# Self-Test: Binder Mutations on an ESAT-6-like Protein

The target is an ESAT-6-like protein from Allokutzneria; the sequence shown may be one domain of it. The binder is a 93-residue minibinder.

Target sequence: MTQYEVNAEAMGKASVDVARVRDQLVGQLNSLRGQLEPLQGQWKGEASKAFQTLMRSWGEQTLKLNNALGVISDQLGQSGKSYIRREQQATEGMSSIRAGLEGL
Starting binder sequence: DFDDEEEEEKAKKVLKELKKSLKYFEDSVDKLEKIVDKFKDDGDDDDDDDDGSDDDTDVIDFVASVLAEAKKYMPPLTEILQLFMEMIKAMLA

Modelled complex:
Amino acid sequence: MTQYEVNAEAMGKASVDVARVRDQLVGQLNSLRGQLEPLQGQWKGEASKAFQTLMRSWGEQTLKLNNALGVISDQLGQSGKSYIRREQQATEGMSSIRAGLEGL
Amino acid sequence: DFDDEEEEEKAKKVLKELKKSLKYFEDSVDKLEKIVDKFKDDGDDDDDDDDGSDDDTDVIDFVASVLAEAKKYMPPLTEILQLFMEMIKAMLA
Repeated sequence: MTQYEVNAEAMGKASVDVARVRDQLVGQLNSLRGQLEPLQGQWKGEASKAFQTLMRSWGEQTLKLNNALGVISDQLGQSGKSYIRREQQATEGMSSIRAGLEGL
Repeated sequence: DFDDEEEEEKAKKVLKELKKSLKYFEDSVDKLEKIVDKFKDDGDDDDDDDDGSDDDTDVIDFVASVLAEAKKYMPPLTEILQLFMEMIKAMLA
């Protein structure tokens, strides 16, 4: 296998793995929020307010993490396609150069 | 005691799941760093001069930069987890 094919395949796999981790992590964090919500009634006064503040902060951090992982996944997927495109262009370019050198 | 036991078990399970997800994220980040490092090594950089001559470096540098930014969100999540653990431990004590 060529070095380009290995790198493009590895980037494609990494993109899929990141997307899977993103979906699983965000899904588990949302499920966790749903499981924590009934426990809110166990807290009273300041503890209840602290719990709600932590729940909101958790949601904000989860959103930021989700967005960052999305950017990474998209970039790896896009770069994998660009590697394949570059390999095709490089192969065609090398063929063109080789033909030029020989087929004078 | 009877209802509290069921709620207690749910709270413990939730903490386990959160720890598991954070570890899974850390493992995934390590995997991405490994891939980035492999591309840098396979790039066969001359130890001579490495300024701006590599086309593929732009994408790899960008991914590494975003990966470093994503890792910055882990300490705040860890702090939130620890605070939840403390609140739940106090409830369970």

The target's site is mostly helical. Nonpolar side chains such as Val18, Leu36, Phe51, Trp58, Leu65 and Ile72 run through it, with polar ones such as Gln28, Gln42 and Lys64 among them, and Trp43 sits in a loop. The binder meets it with two helices. In helix 1, Val14, Leu18, Phe25, Leu32, Ile35 and Phe39 face the target; in helix 2, residues from Phe62 to Met91 do.

Structures and outcomes alike are computed, judged by how a structure prediction model rates the interface, and nothing here is measured in a lab. Each step mutates the parent, the best design so far. Try to answer before reading on.

## Glu17Leu and Leu32Asn

Two mutations enter helix 1 of the starting design together. What do Glu17Leu and Leu32Asn do to predicted affinity?

Result: Predicted affinity is far lower, and the parent stays. In the parent, Glu17 only grazes the target's Gln28, while Leu32 rests against its Val18. With both mutations, neither new side chain has a reliable placement. Polar Asn32 probably suits a nonpolar neighbour poorly, but the pair can't be separated.

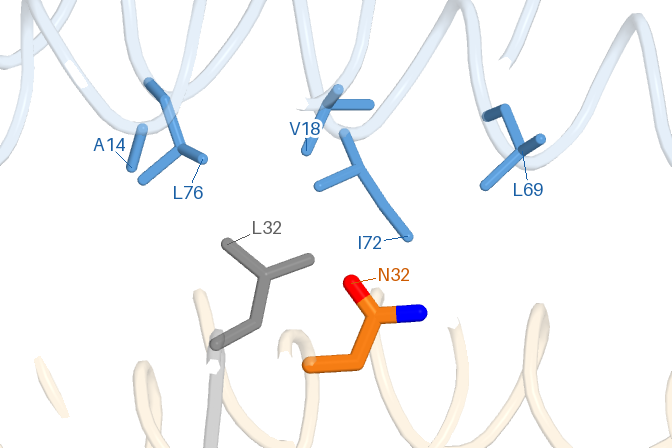
Leu32Asn, with the earlier side chain gray, the new one orange and the target's Ala14, Val18, Leu69, Ile72 and Leu76 blue; the variant is laid onto the earlier design's pose. Throughout, dashed lines are the polar contacts of just the one model drawn; the text counts only contacts that most of the models share.

## Ala11Pro and Lys38Glu

Helix 1 now takes Ala11Pro and Lys38Glu. Does the design rank better, worse or the same?

Result: It ranks about the same, so the parent is kept. Ala11 makes slight contact with the target's Leu39, and Pro11 makes a fuller one. Position 38 has no steady contact with the target before or after, even though its charge reverses. In helix 2, Val59 gains contact with the target's Ser79 and Leu77 with its Leu65. These additions bring no clear predicted benefit, and the contacts don't explain why.

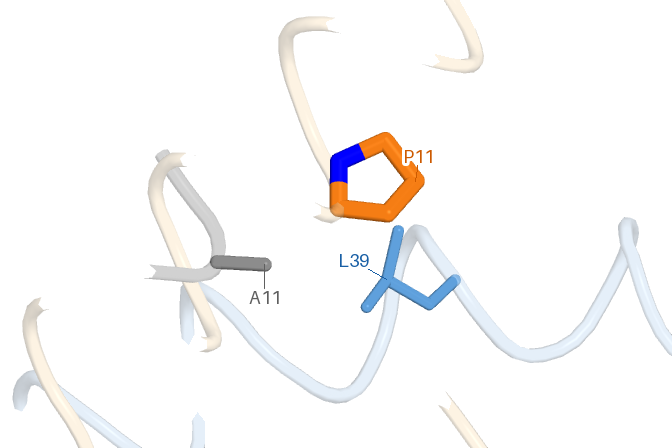
Ala11Pro beside the target's Leu39.

## Leu18Val, Leu32Tyr and Phe39Pro

Three mutations fall along helix 1: Leu18Val, Leu32Tyr and Phe39Pro. Are they predicted to be helpful, harmless or harmful together?

Result: Together they are predicted to be harmful, and the parent is unchanged. Leu18 lies against the target's Leu32, Leu32 against its Val18, and Phe39 against its Ala10 and Met11. None of the replacements is placed with confidence. Val18 and Pro39 are smaller than the residues they replace, so lost nonpolar contact may contribute, but no single mutation can be blamed.

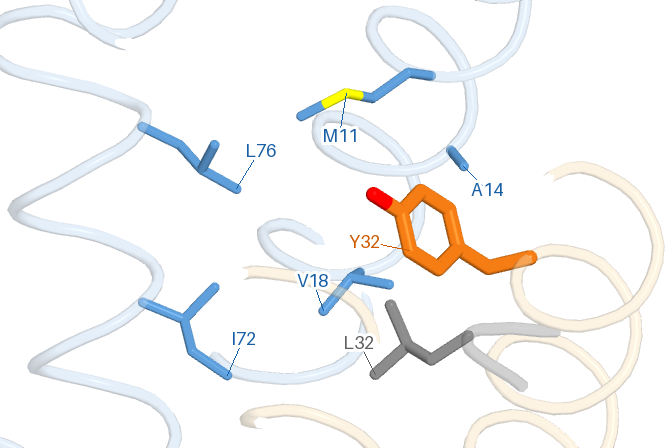
Leu32Tyr with the target's Met11, Ala14, Val18, Ile72 and Leu76.

## Asp56Glu

One mutation, Asp56Glu, comes near the start of helix 2. The charge stays and the side chain grows longer. How does it rank?

Result: The ranking hardly moves, and the parent remains. Asp56 brushes the target's Tyr4, whereas Glu56 settles against its Met11. The longer side chain finds a new neighbour, but a charged group beside nonpolar Met11 may offer little gain.

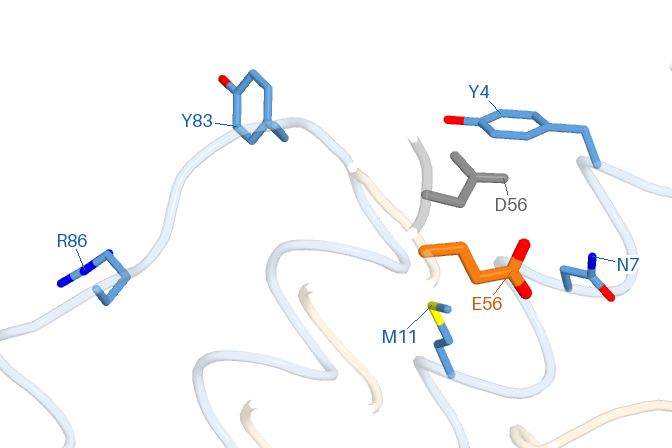
Asp56Glu with the target's Tyr4, Asn7, Met11, Tyr83 and Arg86.

## Val14Ser, Asp42Thr and Leu67Lys

This step combines Val14Ser and Asp42Thr in helix 1 with Leu67Lys in helix 2. What happens to predicted affinity?

Result: It is much lower, and the parent holds. Val14 sits against the target's Gln35 and Leu36, and Leu67 against its Ile72; Asp42 has no steady partner. All three new residues lack a dependable placement. Two nonpolar contact residues become polar or charged, which is a plausible cause, though the step doesn't show how much each contributes.

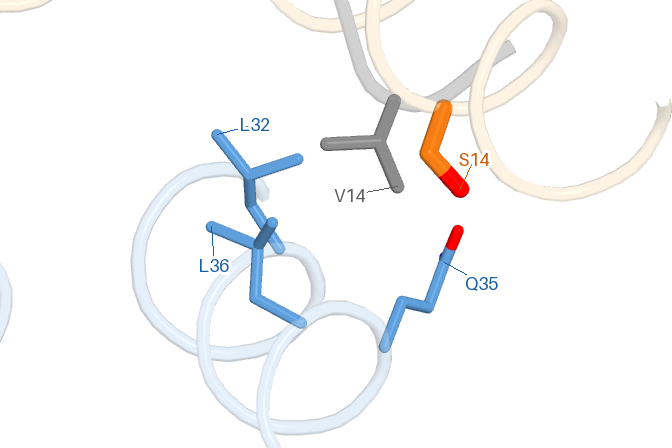
Val14Ser with the target's Leu32, Gln35 and Leu36, the variant laid onto the earlier design's pose.

## Glu7Asn, Tyr24Phe and Asp46Asn

Glu7Asn and Tyr24Phe change helix 1, and Asp46Asn changes the loop between the helices. Does the combination rank better or worse?

Result: It ranks better and becomes the new parent. Glu7 and Tyr24 each touch the target only lightly, at Gln42 and Gln24. Asn7 now rests on Gln42, while Phe24 covers Gln24, Leu25 and Gln28. Asn46, replacing a residue without steady contact, lightly meets the target's Gln3. Losing two negative charges and one hydroxyl may ease close contact here, but the three mutations share the credit.

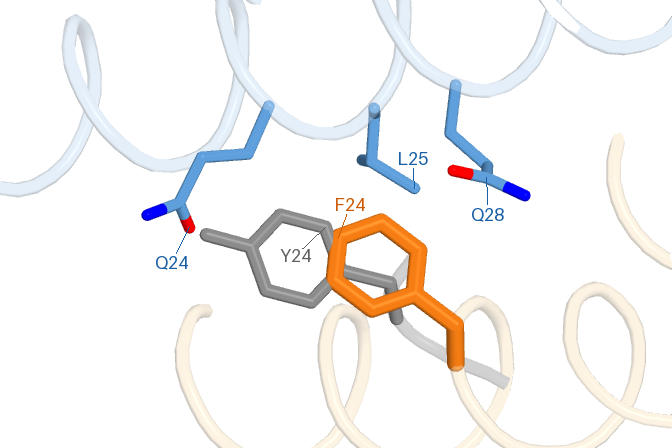
Tyr24Phe with the target's Gln24, Leu25 and Gln28, the old binder laid onto the new pose.

## Val66Lys and Met91Leu

Both mutations are in helix 2: Val66Lys puts a charge in place of a nonpolar side chain, and Met91Leu swaps one nonpolar residue for another. What is the predicted effect?

Result: The pair is predicted to be helpful, and the design carrying it is the new parent. Val66 touches the target's Ala68, Val71 and Ile72; Lys66 gives up Ala68 but keeps the other two. Leu91 keeps Met91's contacts with Gln42 and Trp43. Elsewhere Met74 gains Leu65, while Phe39 loses Ala14, Leu67 loses Ile72 and Ile88 loses Leu39. Lysine's long carbon chain may let it stay beside nonpolar residues, but the contact changes don't clearly account for the gain.

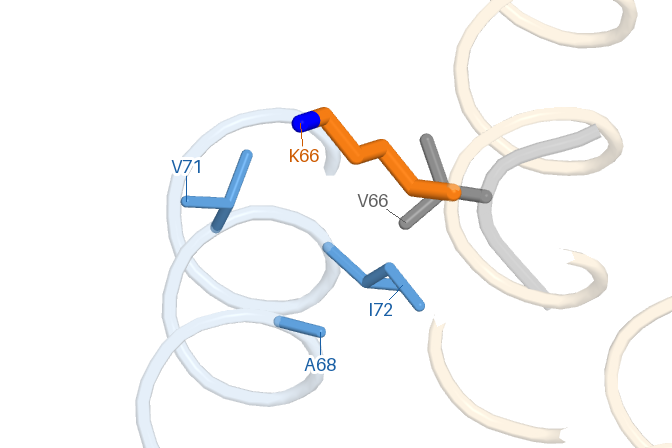
Val66Lys with the target's Ala68, Val71 and Ile72.

## Asp56Tyr

Position 56 returns, this time as Asp56Tyr alone. Does an aromatic ring raise or lower predicted affinity?

Result: Predicted affinity is higher, and this design becomes the parent. In the previous parent, Asp56 hydrogen-bonds to the target's Asn7 and Tyr83 and also lies against Tyr83. Tyr56 instead covers Asn7 and Met11, while its backbone hydrogen-bonds to Tyr83. Nearby, Phe39 regains Ala14, Asp44's backbone bonds to the target's Asn7, and Asp55 meets Tyr83; the binder's own Asn7 loses Gln42. The larger aromatic side chain probably suits Met11 better than a small charged one.

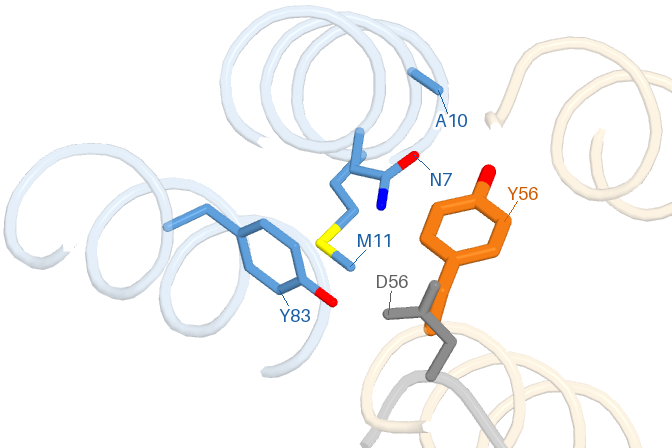
Asp56Tyr with the target's Asn7, Ala10, Met11 and Tyr83.

## Ile35Phe

In helix 1, Ile35Phe exchanges one nonpolar side chain for a bulkier one. Is it harmless?

Result: No, it is predicted to be strongly harmful, and the parent stays. Ile35 nestles against the target's Ala14, Asp17 and Val18. Phe35 keeps Ala14, reaches Leu76 and loses the other two. Contacts also disappear from Ala11 to Leu39, Leu18 to Leu36 and Ser28 to Leu25. The ring is likely too large for this spot.

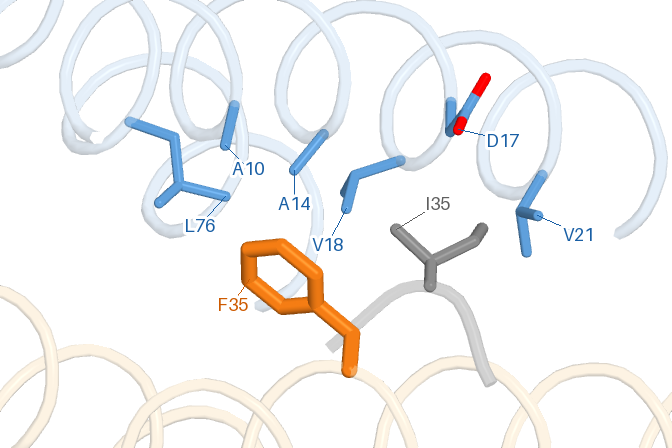
Ile35Phe with the target's Ala10, Ala14, Asp17, Val18, Val21 and Leu76.

## Ile80Leu

In helix 2, Ile80Leu changes the side chain's shape but not its nonpolar character. Where does it rank?

Result: It ranks level with the parent, which is retained. Both residues touch the target's Leu54, Ser57 and Trp58, and the binder's Asn7 regains Gln42. Similar size and polarity probably make the two interchangeable here.

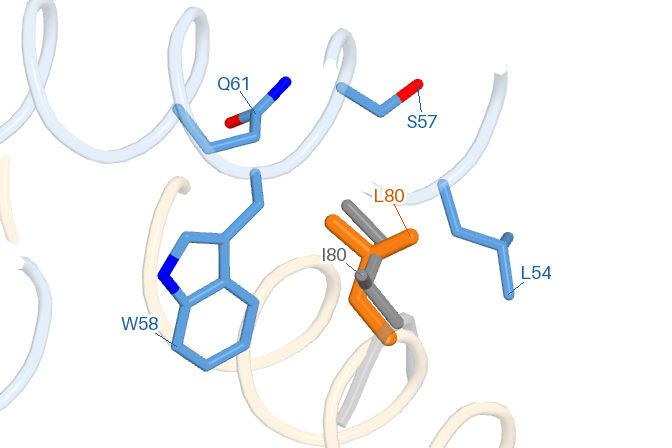
Ile80Leu with the target's Leu54, Ser57, Trp58 and Gln61.

## Tyr56Ala and Ile80Leu

Ile80Leu appears again, now joined by Tyr56Ala. Does the combination match the parent?

Result: It falls short: predicted affinity is lower, and the parent is kept. Leu80 again holds all of Ile80's contacts. Ala56 only skims the target's Asn7 and Met11, and the backbone hydrogen bond to Tyr83 is gone. So are Phe39's contact with Ala14, Asp44's backbone bond to Asn7 and Ala70's contact with Leu69. As Ile80Leu alone is about neutral, the loss most likely comes from Tyr56Ala, whose side chain is too small to cover the same surface.

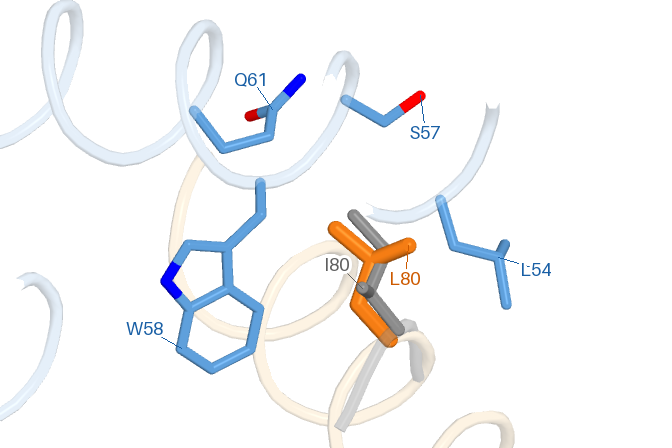
Ile80Leu, here combined with Tyr56Ala, with the target's Leu54, Ser57, Trp58 and Gln61.

## Asp42Val

Near the end of helix 1, Asp42Val removes a negative charge. Helpful, harmless or harmful?

Result: It is predicted to be harmless, with no real change in rank, so the parent remains. Asp42 lies against the target's Ala10; Val42 keeps that contact and adds Val6. Meanwhile, Asp44's backbone loses its hydrogen bond to Asn7. The gain and the loss may offset each other.

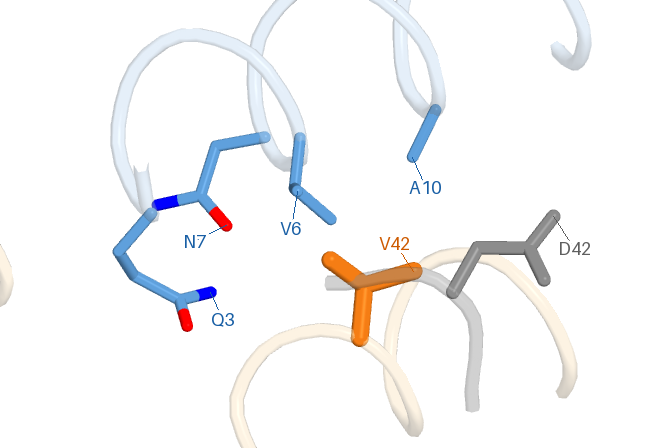
Asp42Val with the target's Gln3, Val6, Asn7 and Ala10.

## Glu17Asp, Tyr56Glu and Leu77Val

Glu17Asp shortens an acid in helix 1, while Tyr56Glu and Leu77Val alter helix 2. How does the trio fare?

Result: It ranks far worse, leaving the parent in place. Asp17 keeps only a faint touch on the target's Gln28, losing those on Leu32 and Gln35. Glu56 has no steady contact, where Tyr56 had Asn7, Met11 and the backbone bond to Tyr83. Val77 keeps Gln61 but drops Leu29 and Trp58. Smaller or charged replacements probably cover less nonpolar surface, but the damage can't be divided among them.

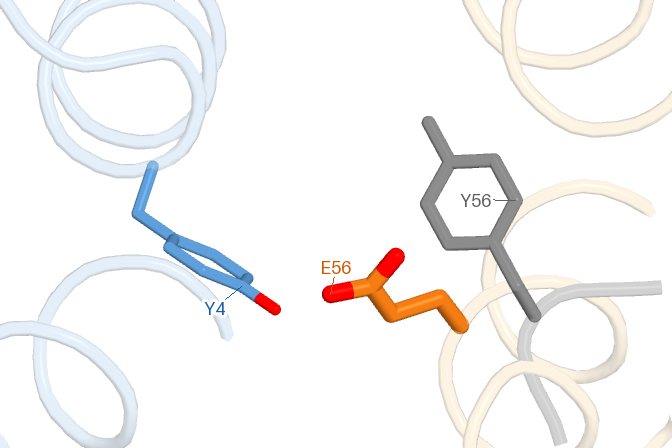
Tyr56Glu with the target's Tyr4, the old binder laid onto the new pose.

## Tyr73Asp

Tyr73Asp replaces an aromatic residue in helix 2 with a small acid. The target's Lys64 is close by. Does the opposite charge help?

Result: Apparently not: predicted affinity is lower, and the parent stands. Tyr73 rests on the target's Lys64 and Leu65, and Asp73 keeps only Lys64. Tyr56 gains packing against Tyr83 and Val59 gains Ser79, but Phe39 loses Ala14, Ala70 loses Leu69 and Asp44's backbone loses Asn7. The ring's nonpolar surface probably matters more here than an added negative charge.

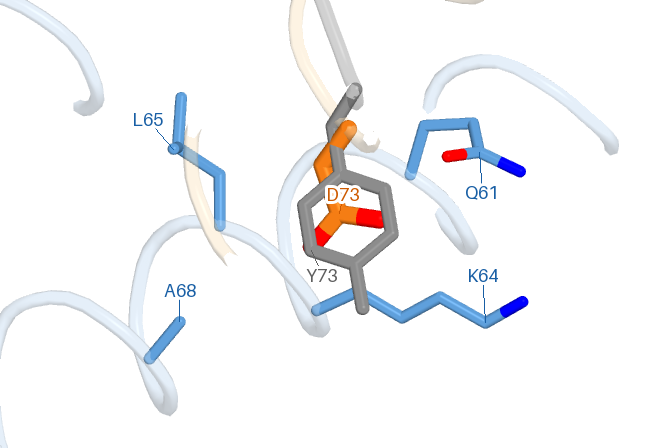
Tyr73Asp with the target's Gln61, Lys64, Leu65 and Ala68.

## Tyr56Arg, Leu67Gln and Met74Leu

Three helix 2 mutations arrive together: Tyr56Arg, Leu67Gln and Met74Leu. What is the predicted outcome?

Result: The outcome is much worse, and the parent is unchanged. Arg56 keeps the target's Asn7 but loses Met11 and the backbone bond to Tyr83. Gln67 touches Ile72 as lightly as Leu67 did. Leu74 loses Leu25 and only grazes Leu65. A positive charge may suit Met11 poorly, yet the step doesn't isolate Arg56 from Leu74.

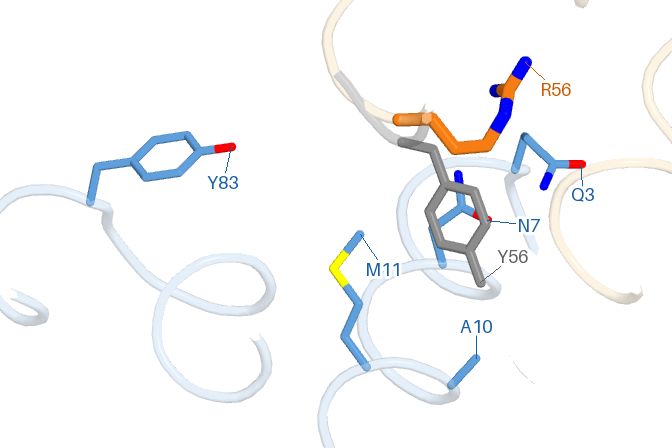
Tyr56Arg with the target's Gln3, Asn7, Ala10, Met11 and Tyr83.

## Leu18Gln, Gly43Lys and Tyr56Phe

Leu18Gln changes helix 1, Gly43Lys the loop, and Tyr56Phe helix 2. Can the design absorb all three?

Result: Not according to the prediction, which ranks it far worse; the parent is kept. Gln18 retains the target's Leu32 but loses Leu36. Lys43 loses Gly43's light touches on Val6, Asn7 and Ala10. Phe56 still covers Asn7 and Met11, but the backbone bond to Tyr83 is missing. Polar Gln18 may weaken a nonpolar contact, though any of the three could be responsible.

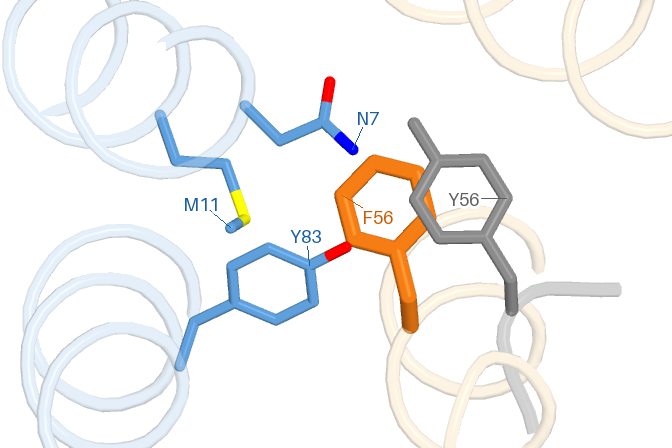
Tyr56Phe with the target's Asn7, Met11 and Tyr83, the old binder laid onto the new pose.

## The best design

The overall best is the parent set by Asp56Tyr. It also carries Glu7Asn, Tyr24Phe, Asp46Asn, Val66Lys and Met91Leu, and its predicted affinity is far higher than the starting design's.

Final binder sequence: DFDDEENEEKAKKVLKELKKSLKFFEDSVDKLEKIVDKFKDDGDDNDDDDDGSDDYTDVIDFVASKLAEAKKYMPPLTEILQLFMEMIKALLA

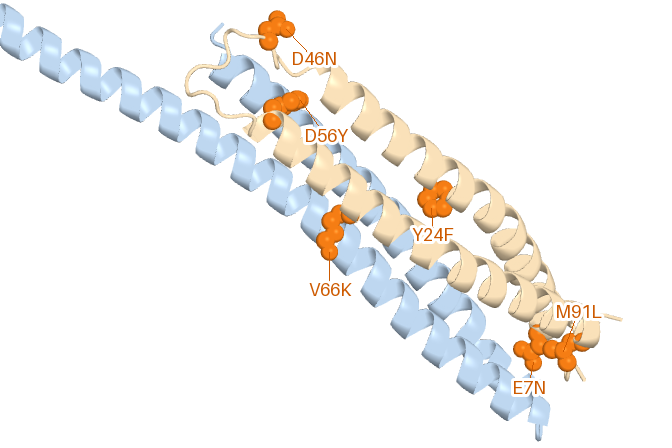
The whole final complex, with the target pale blue, the binder pale orange and the side chains that differ from the start shown as orange spheres.

## What this target wants from a binder

The predictions favor two helices with a nonpolar face. In helix 1, Val14, Leu18, Leu32, Ile35 and Phe39 carry much of the contact. Ile35 has the clearest lesson: keep it, and avoid the bulkier Phe. Replacements at the other four all came in losing combinations, so keeping them is prudent rather than proven. Phe24 belongs to a winning combination, but its own share is unknown.

In helix 2, position 56 favors Tyr. It beats Asp on its own, and Ala is very likely worse; Glu, Arg and Phe all lose, but only alongside other mutations. Tyr73 should stay aromatic rather than become acidic. Position 80 accepts Ile or Leu. Leu77 and Met74 touch several nonpolar target residues and are best left alone, though their replacements were never tested singly. Lys66 and Leu91 came in together with a gain, so a long charged side chain can be tolerated at 66.

Position 42 tolerates Asp or Val. Above all, the predictions advise against giving up well-packed nonpolar or aromatic side chains for small, polar or charged ones, and against assuming that an extra contact means stronger binding.